The target was nitrogen regulatory protein PII from Burkholderiales, a signalling protein that helps control nitrogen metabolism.

Target sequence: MKEIKAIIRPVRLDDVREALGQVAGFPGMTITHVEGCSSPARHQPHDFKEELLDYSPKVRIDIVIDDQYAKAVYDTIKRVASTKHVGDGIVWMNTIDQFDYIWQPDS

Starting minibinder, 76 residues: SSVFERMDEEARRLYRIYTERFTPRGATVERIRVGENRIVVVRLGGETYYVIIARDLKYNPNLFEVNVYDEDELNQ

Computed backbone of the complex, before any changes:
């Protein structure tokens, strides 16, 4: 199992949702409306534009998915969420050591 | 609320946050409007940054985007 997480622009959420609905093995996602806080440890001059944008509203996406489908979902988010501008956000993926449903009915 | 009301709310919110966060670092912060766009102008370290709140006509016209440009980007 993989977890895929992303922070994207709110204006891109509807298109990302639609595109993911066409990807084999996409199980659904949790959506959270968030805002960031800039780190004072940034020291590069171009980081101030990112620092300003960190406070704008963002959408966080969380997906838990089978390994075989994870790359297609990750690549879809990265492609569809982009506006080709600074502040487009980030996407990342981790391996999950243990996954369970909290409750499942007997088959 | 309308997209323009939400853009106005966002401009006030960013103005407040940038004023609180960055004026102790020597920044100046002001708000202007150019057409439909709400702009928060931030000056720091001899540089000027334009935080532009614009209606999203490409993807979803009921939403807005926030982008940042420096003077060099706007002069081109």
């Amino acid at each position: 199992m993989k977890e895929i997480k992303a922070i994207i622009r709110p204006v891109r959420l509807d298109d990302v949702r639609e595109a993911l609905g066409q990807v084999a093995g996409f199980p659904g996602m949790t959506i959270t409306h968030v805002e960031g806080c800039s780190s004072p440890a940034r020291h590069q001059p171009h980081d101030f534009k990112e620092e300003l944008l960190d406070y704008s509203p963002k959408v966080r996406i969380d997906i838990v998915i089978d390994d075989q489908y994870a790359k297609a979902v990750y690549d879809t988010i990265k492609r569809v969420a982009s506006t080709k501008h600074v502040g487009d956000g980030i996407v990342w993926m981790n391996t999950i050591d243990q996954f369970d449903y909290i409750w499942q009915p007997d088959s | 609320s309308s997209v323009f009301e939400r853009m106005d709310e966002e401009a006030r919110r960013l103005y407040r946050i940038y004023t609180e966060r960055f004026t102790p670092r020597g920044a100046t912060v002001e708000r202007i409007r150019v057409g439909e766009n709400r702009i928060v102008v931030v000056r720091l370290g001899g540089e000027t940054y334009y935080v532009i709140i614009a209606r999203d006509l490409k993807y979803n016209p009921n939403l807005f985007e926030v982008n940042v440009y420096d003077e060099d980007e706007l002069n081109q």

The site combined a largely hydrophobic helical stretch of the target (F48, K49, E51, L52, L53, Y55) with a patch where target V11 lies among charged residues (R9, R12, D14, D15). All structures and outcomes here were computed, so they are predictions that no measurement has verified.

Each design was built on the best one so far, called the template. Residues belong to the binder unless marked as the target's.

## Design 1: L44F

L44, on strand 2, rested against target F48. With L44F, predicted engagement with the target remained about steady. The phenylalanine met the same partner, apparently gaining nothing from the pairing of two rings. The starting design remained the template.

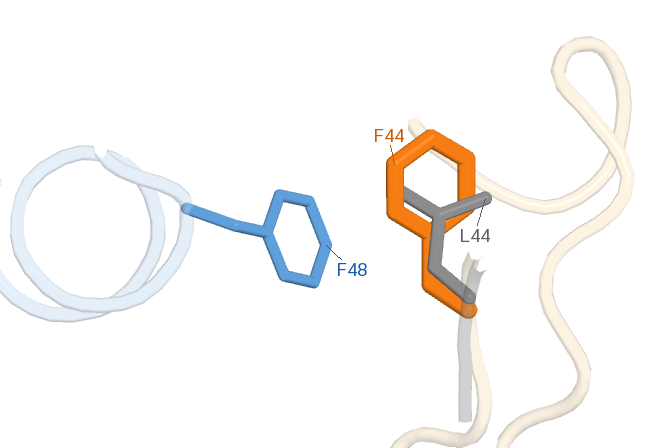
L44F beside target F48, with the old side chain gray, the new one orange and the target's residues blue. The close-ups each come from a single predicted structure, whose polar contacts are dashed; the description keeps to bonds found in a majority of the models.

## Design 2: Y59F

Loop residue Y59 lay against target V11, R12 and T83. In the modelled complex, the Y59F variant bound about as favorably as the template and was not kept. F59 touched only target R12, suggesting that the hydroxyl was dispensable while the ring remained.

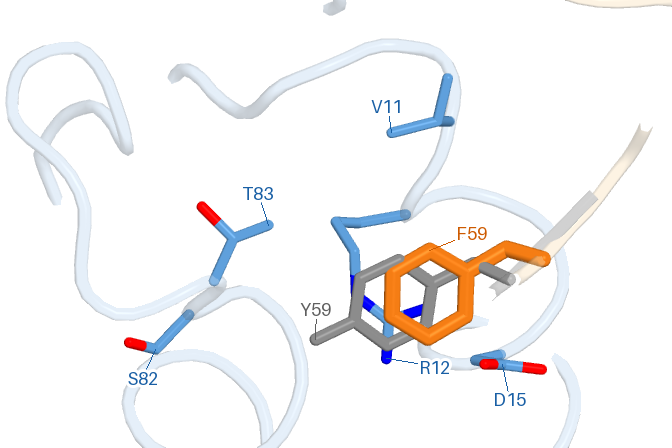
Y59F among target V11, R12, D15 and T83.

## Design 3: Y18R

Y18, on helix 1, hydrogen-bonded to the backbone of target L52 and packed against target L52 and Y55. With Y18R, the complex was predicted to form far less readily, and the binder could not be placed reliably. Trading an aromatic ring for a flexible, charged chain probably disrupted both the packing and the hydrogen bond.

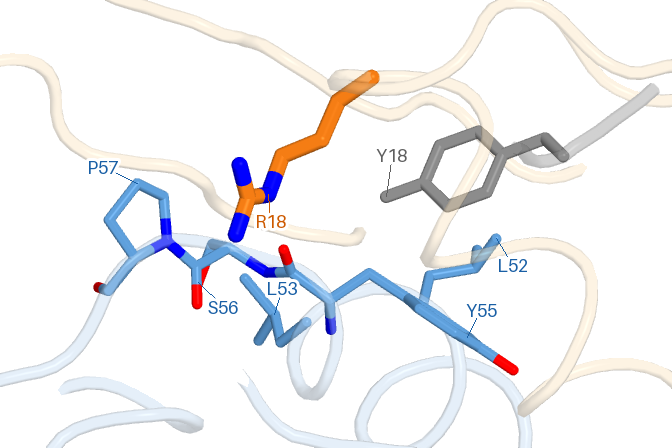
Y18R overlaid on the template's pose, near target L52, L53 and Y55.

## Design 4: D56N and D70T

Loop residue D56 touched target V11, while D70 on strand 4 formed a salt bridge with target K49. Predicted binding under D56N and D70T was improved, and this design became the template. N56 stayed against target V11, whereas T70 only grazed target K49. Removing a charge beside a hydrophobic valine may have helped, but neither substitution was tried alone.

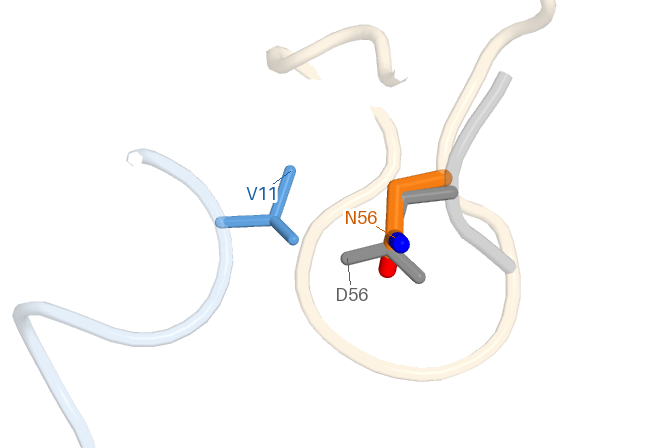
D56N beside target V11.

## Design 5: L44I

L44I moved the branch point of a side chain that contacted target F48. The variant was expected to be neither a tighter nor a weaker binder, so L44 stayed. Isoleucine kept the contact, as suits a hydrophobic residue of the same size.

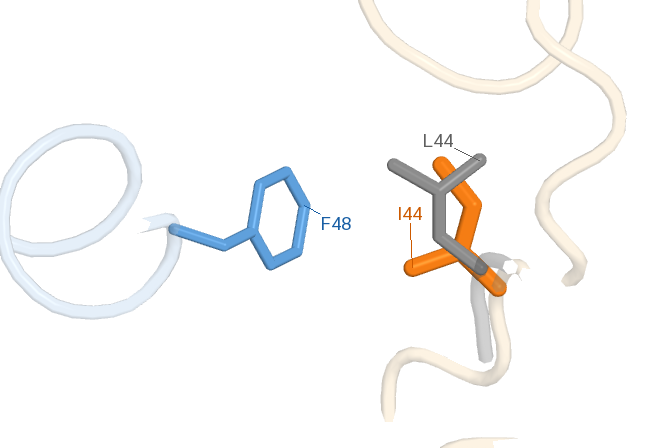
L44I next to target F48.

## Design 6: E10D and R21K

On helix 1, E10 leaned on target P57 and R21 hydrogen-bonded to the backbone of target S38. With E10D and R21K, engagement likely held steady, and neither was carried forward. D10 still reached target P57, and K21 lay against target Y55. Both charges were conserved, and the new packing may have offset the lost hydrogen bond.

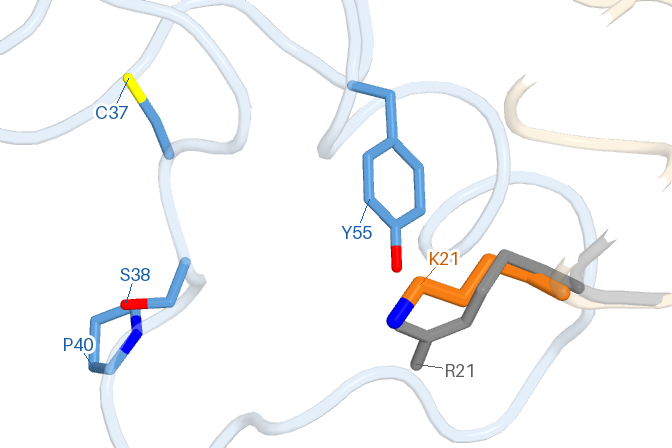
R21K with target C37, S38, P40 and Y55.

## Design 7: Y49H

Y49, on strand 3, contacted target F48, K49 and L52. The Y49H variant was computed to bind about as favorably as the template, which was retained. The smaller ring lost target K49 but kept target F48 and L52, perhaps the more important partners.

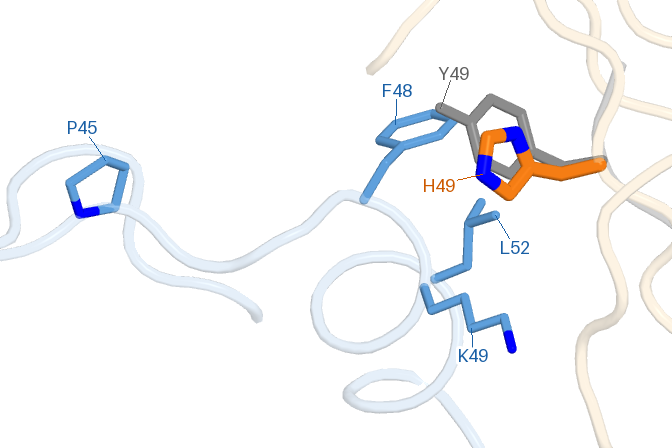
Y49H near target F48, K49 and L52.

## Design 8: I17R

I17, on helix 1, sat against target Y55. After I17R, the complex was expected to form less readily. R17 still touched target Y55 and added a salt bridge to target E35, already the partner of binder R13. The extra pairing may not have repaid the cost of replacing a compact hydrophobic group with a partly buried charge.

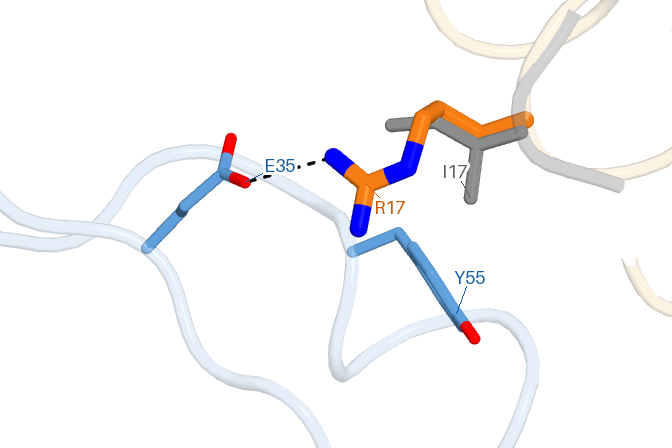
I17R with target E35 and Y55.

## Design 9: Y59E

In this template, Y59 rested on target R12 and T83. Modelled binding under Y59E was impaired. The glutamate formed a salt bridge with target R12 but also approached target D15. Repulsion between the two acids, along with the lost ring packing, probably outweighed that attraction.

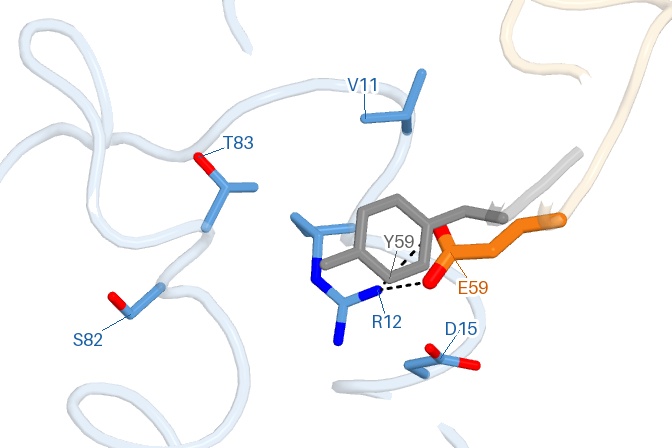
Y59E among target V11, R12, D15 and T83.

## Design 10: L57E

Loop residue L57 had no lasting contact with the target. Once L57E was introduced, predicted binding was neither tighter nor weaker, and the template stood. E57 also found no regular partner, so its charge was presumably accommodated by solvent.

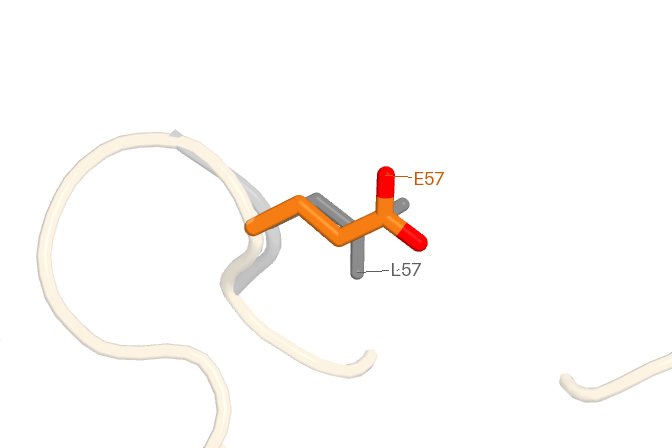
L57E, with no target residue near enough to show.

## Design 11: Y49W

Y49W enlarged the strand 3 ring that met target F48, K49 and L52. Computed engagement was essentially unchanged, and Y49 was kept. Like histidine, tryptophan retained target F48 and L52, suggesting room for rings of different sizes.

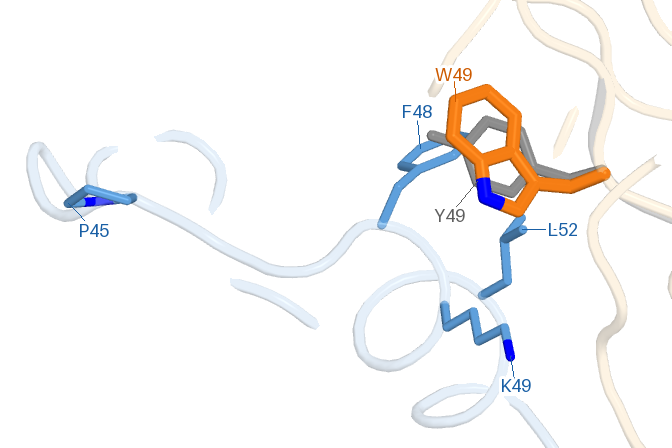
Y49W near target F48, K49 and L52.

## Design 12: R21L

R21L replaced the arginine that hydrogen-bonded to the backbone of target S38. In the model, the variant bound about as well as the template and was set aside. L21 settled against target Y55, while F22 lost its contact with that residue. Neither the charge nor the hydrogen bond at position 21 appeared essential.

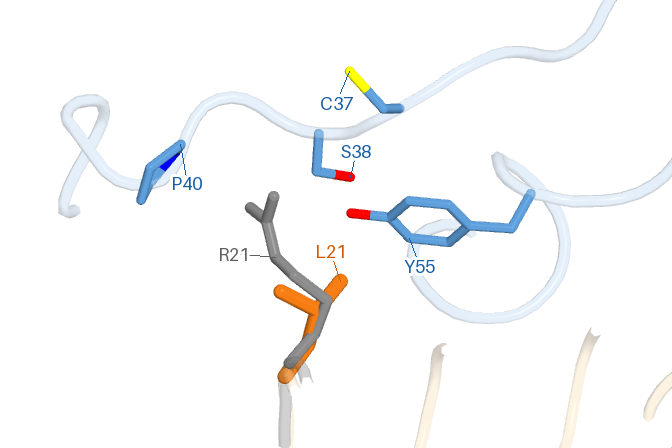
R21L with target C37, S38, P40 and Y55.

## Design 13: L44W

L44W put tryptophan where leucine had met target F48. The complex was predicted to form much less readily, and no dependable arrangement emerged to show why. Since isoleucine and phenylalanine were tolerated, the larger indole ring may have exceeded the available space.

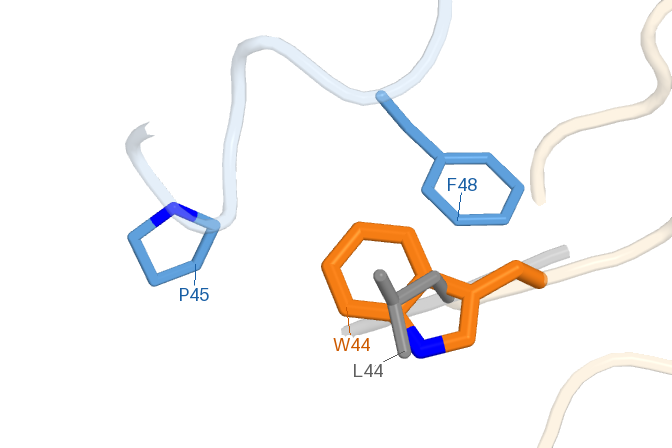
L44W near target P45 and F48.

## Design 14: E65D

E65, on strand 4, had paired with target R9 in the starting design but only brushed target V11 in the template. Predicted binding under E65D improved, making this the new template. D65 packed against target R9 and V11 and formed a salt bridge with that arginine, while binder N60 gained a hydrogen bond to target D14. The shorter side chain probably held its charge in a better position, with less flexibility to lose on binding.

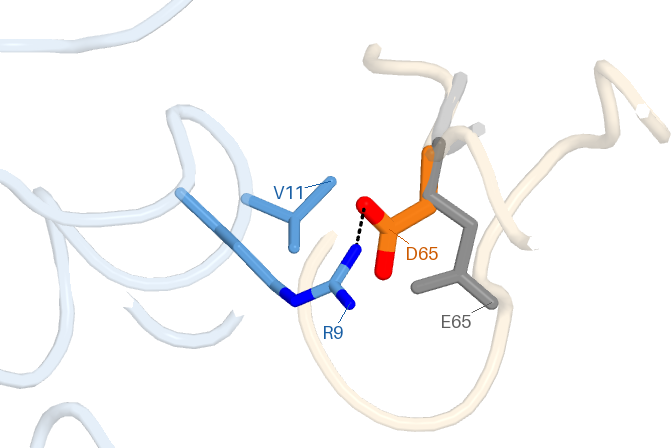
E65D beside target R9 and V11.

## Design 15: N60L and D65A

Loop residue N60 hydrogen-bonded to target D14, and D65 engaged target R9 and V11. With N60L and D65A, the design became a weaker binder in the model. Neither new residue held a contact, and Y59 slipped off target T83. The missing salt bridge was a plausible cause, although the two substitutions could not be separated.

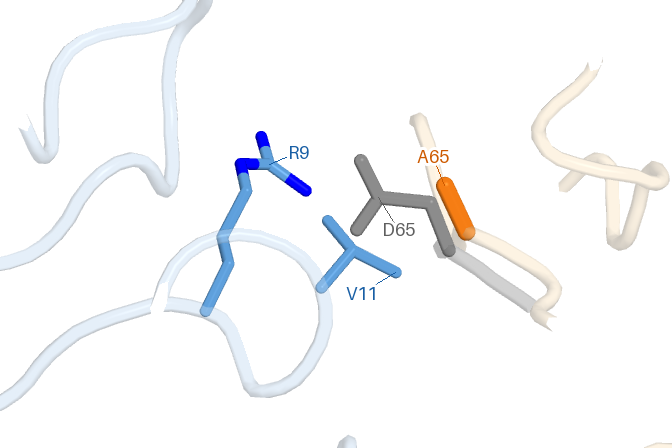
D65A beside target R9 and V11.

## Design 16: F22W and Y49W

F22, on helix 1, nestled among target F48, E51, L52 and Y55, while Y49 touched target F48, K49 and L52. With F22W and Y49W, engagement likely faded. W22 kept the same partners, but W49 lost target K49, and binder R25 lost its salt bridge to target E51. Y49W alone had been neutral on the previous template, which pointed to excess bulk at position 22 or crowding between the tryptophans.

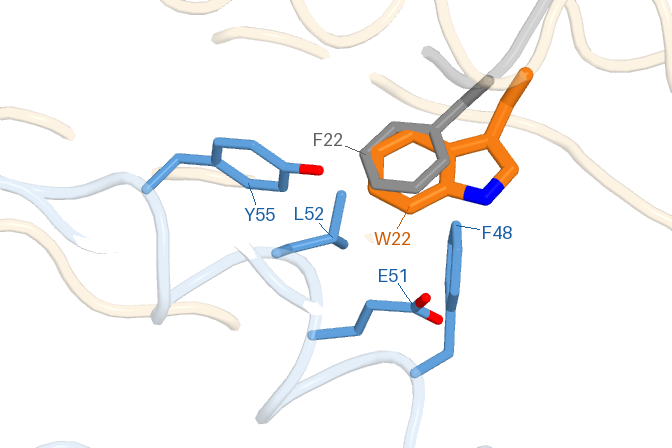
F22W among target F48, E51, L52 and Y55.

## Design 17: Y59E and F64Y

Y59 contacted target V11, R12 and T83, whereas F64 on strand 4 only skimmed target V11 and P57. The variant with Y59E and F64Y was computed to bind far less favorably than the template. E59 again paired with target R12 close to the like charge of target D15, Y64 remained peripheral, and D65 stopped packing against target R9. Y59E probably contributed, as in design 9, but the larger drop could have reflected F64Y or the changed template.

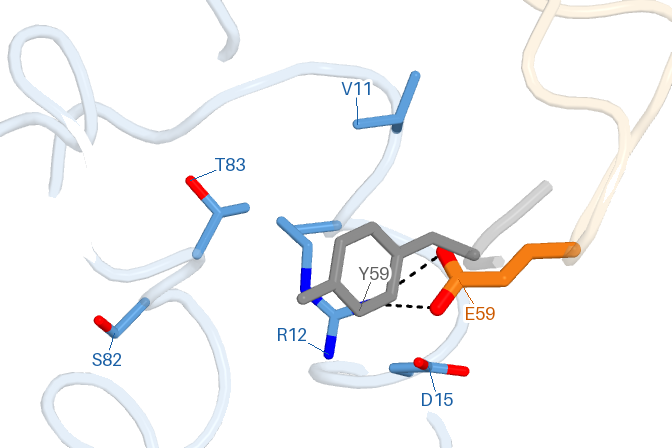
Y59E near target V11, R12, D15 and T83.

## Design 18: Y59Q

Y59Q put a neutral amide in place of the ring lying on target V11, R12 and T83. The complex was expected to form less readily. Q59 kept only a hydrogen bond to target R12, and N60 lost its bond to target D14. Because glutamine is uncharged and phenylalanine had been tolerated, the ring itself seemed to matter.

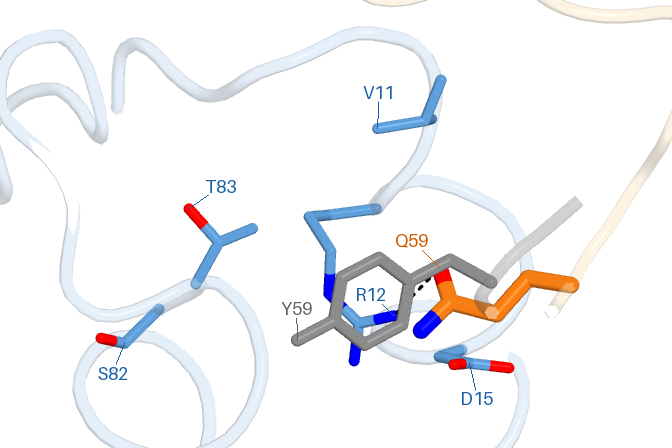
Y59Q among target V11, R12, D15 and T83.

## Design 19: N56A

Loop residue N56 sat against target V11. Once N56A was introduced, the design was predicted to be a tighter binder and became the template. A56 kept the contact, though N60 lost its hydrogen bond to target D14. A methyl group probably suited the valine better than an amide, which must shed bound water to pack there.

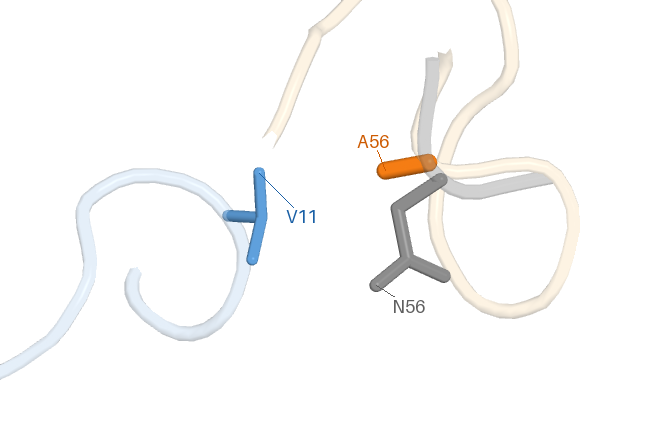
N56A beside target V11.

## What the predictions favored

Design 19 ranked best overall, with predicted binding far better than the starting design's. It differed from the start by D56A, E65D and D70T.

Final sequence: SSVFERMDEEARRLYRIYTERFTPRGATVERIRVGENRIVVVRLGGETYYVIIARALKYNPNLFDVNVYTEDELNQ

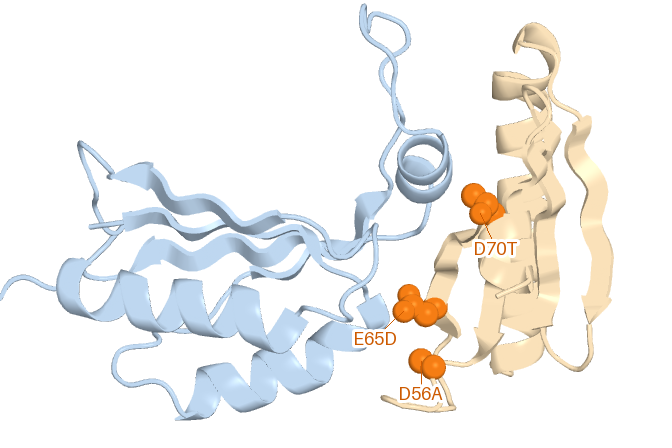
The final complex, with the target pale blue, the binder pale orange and side chains that differ from the start as orange spheres.

The predictions favored hydrophobic cover for target F48, L52 and Y55: tyrosine at binder position 18, isoleucine at 17, phenylalanine at 22 and a moderately sized nonpolar residue at 44. Position 49 accepted different rings, and 21 and 57 tolerated changes of charge. Salt bridges from R13, R25 and E73 to target E35, E51 and K49, respectively, bordered this core, though those binder residues were never varied.

Around target R9, V11 and R12, the predictions favored a small nonpolar residue at 56, an aromatic ring at 59 and aspartate at 65. They disfavored arginine at 17 or 18, tryptophan at 44 or at both 22 and 49, glutamate or glutamine at 59, and removing the polar groups at 60 and 65 together. At both 17 and 59, the original packing residue was predicted to serve better than a replacement that gained a salt bridge.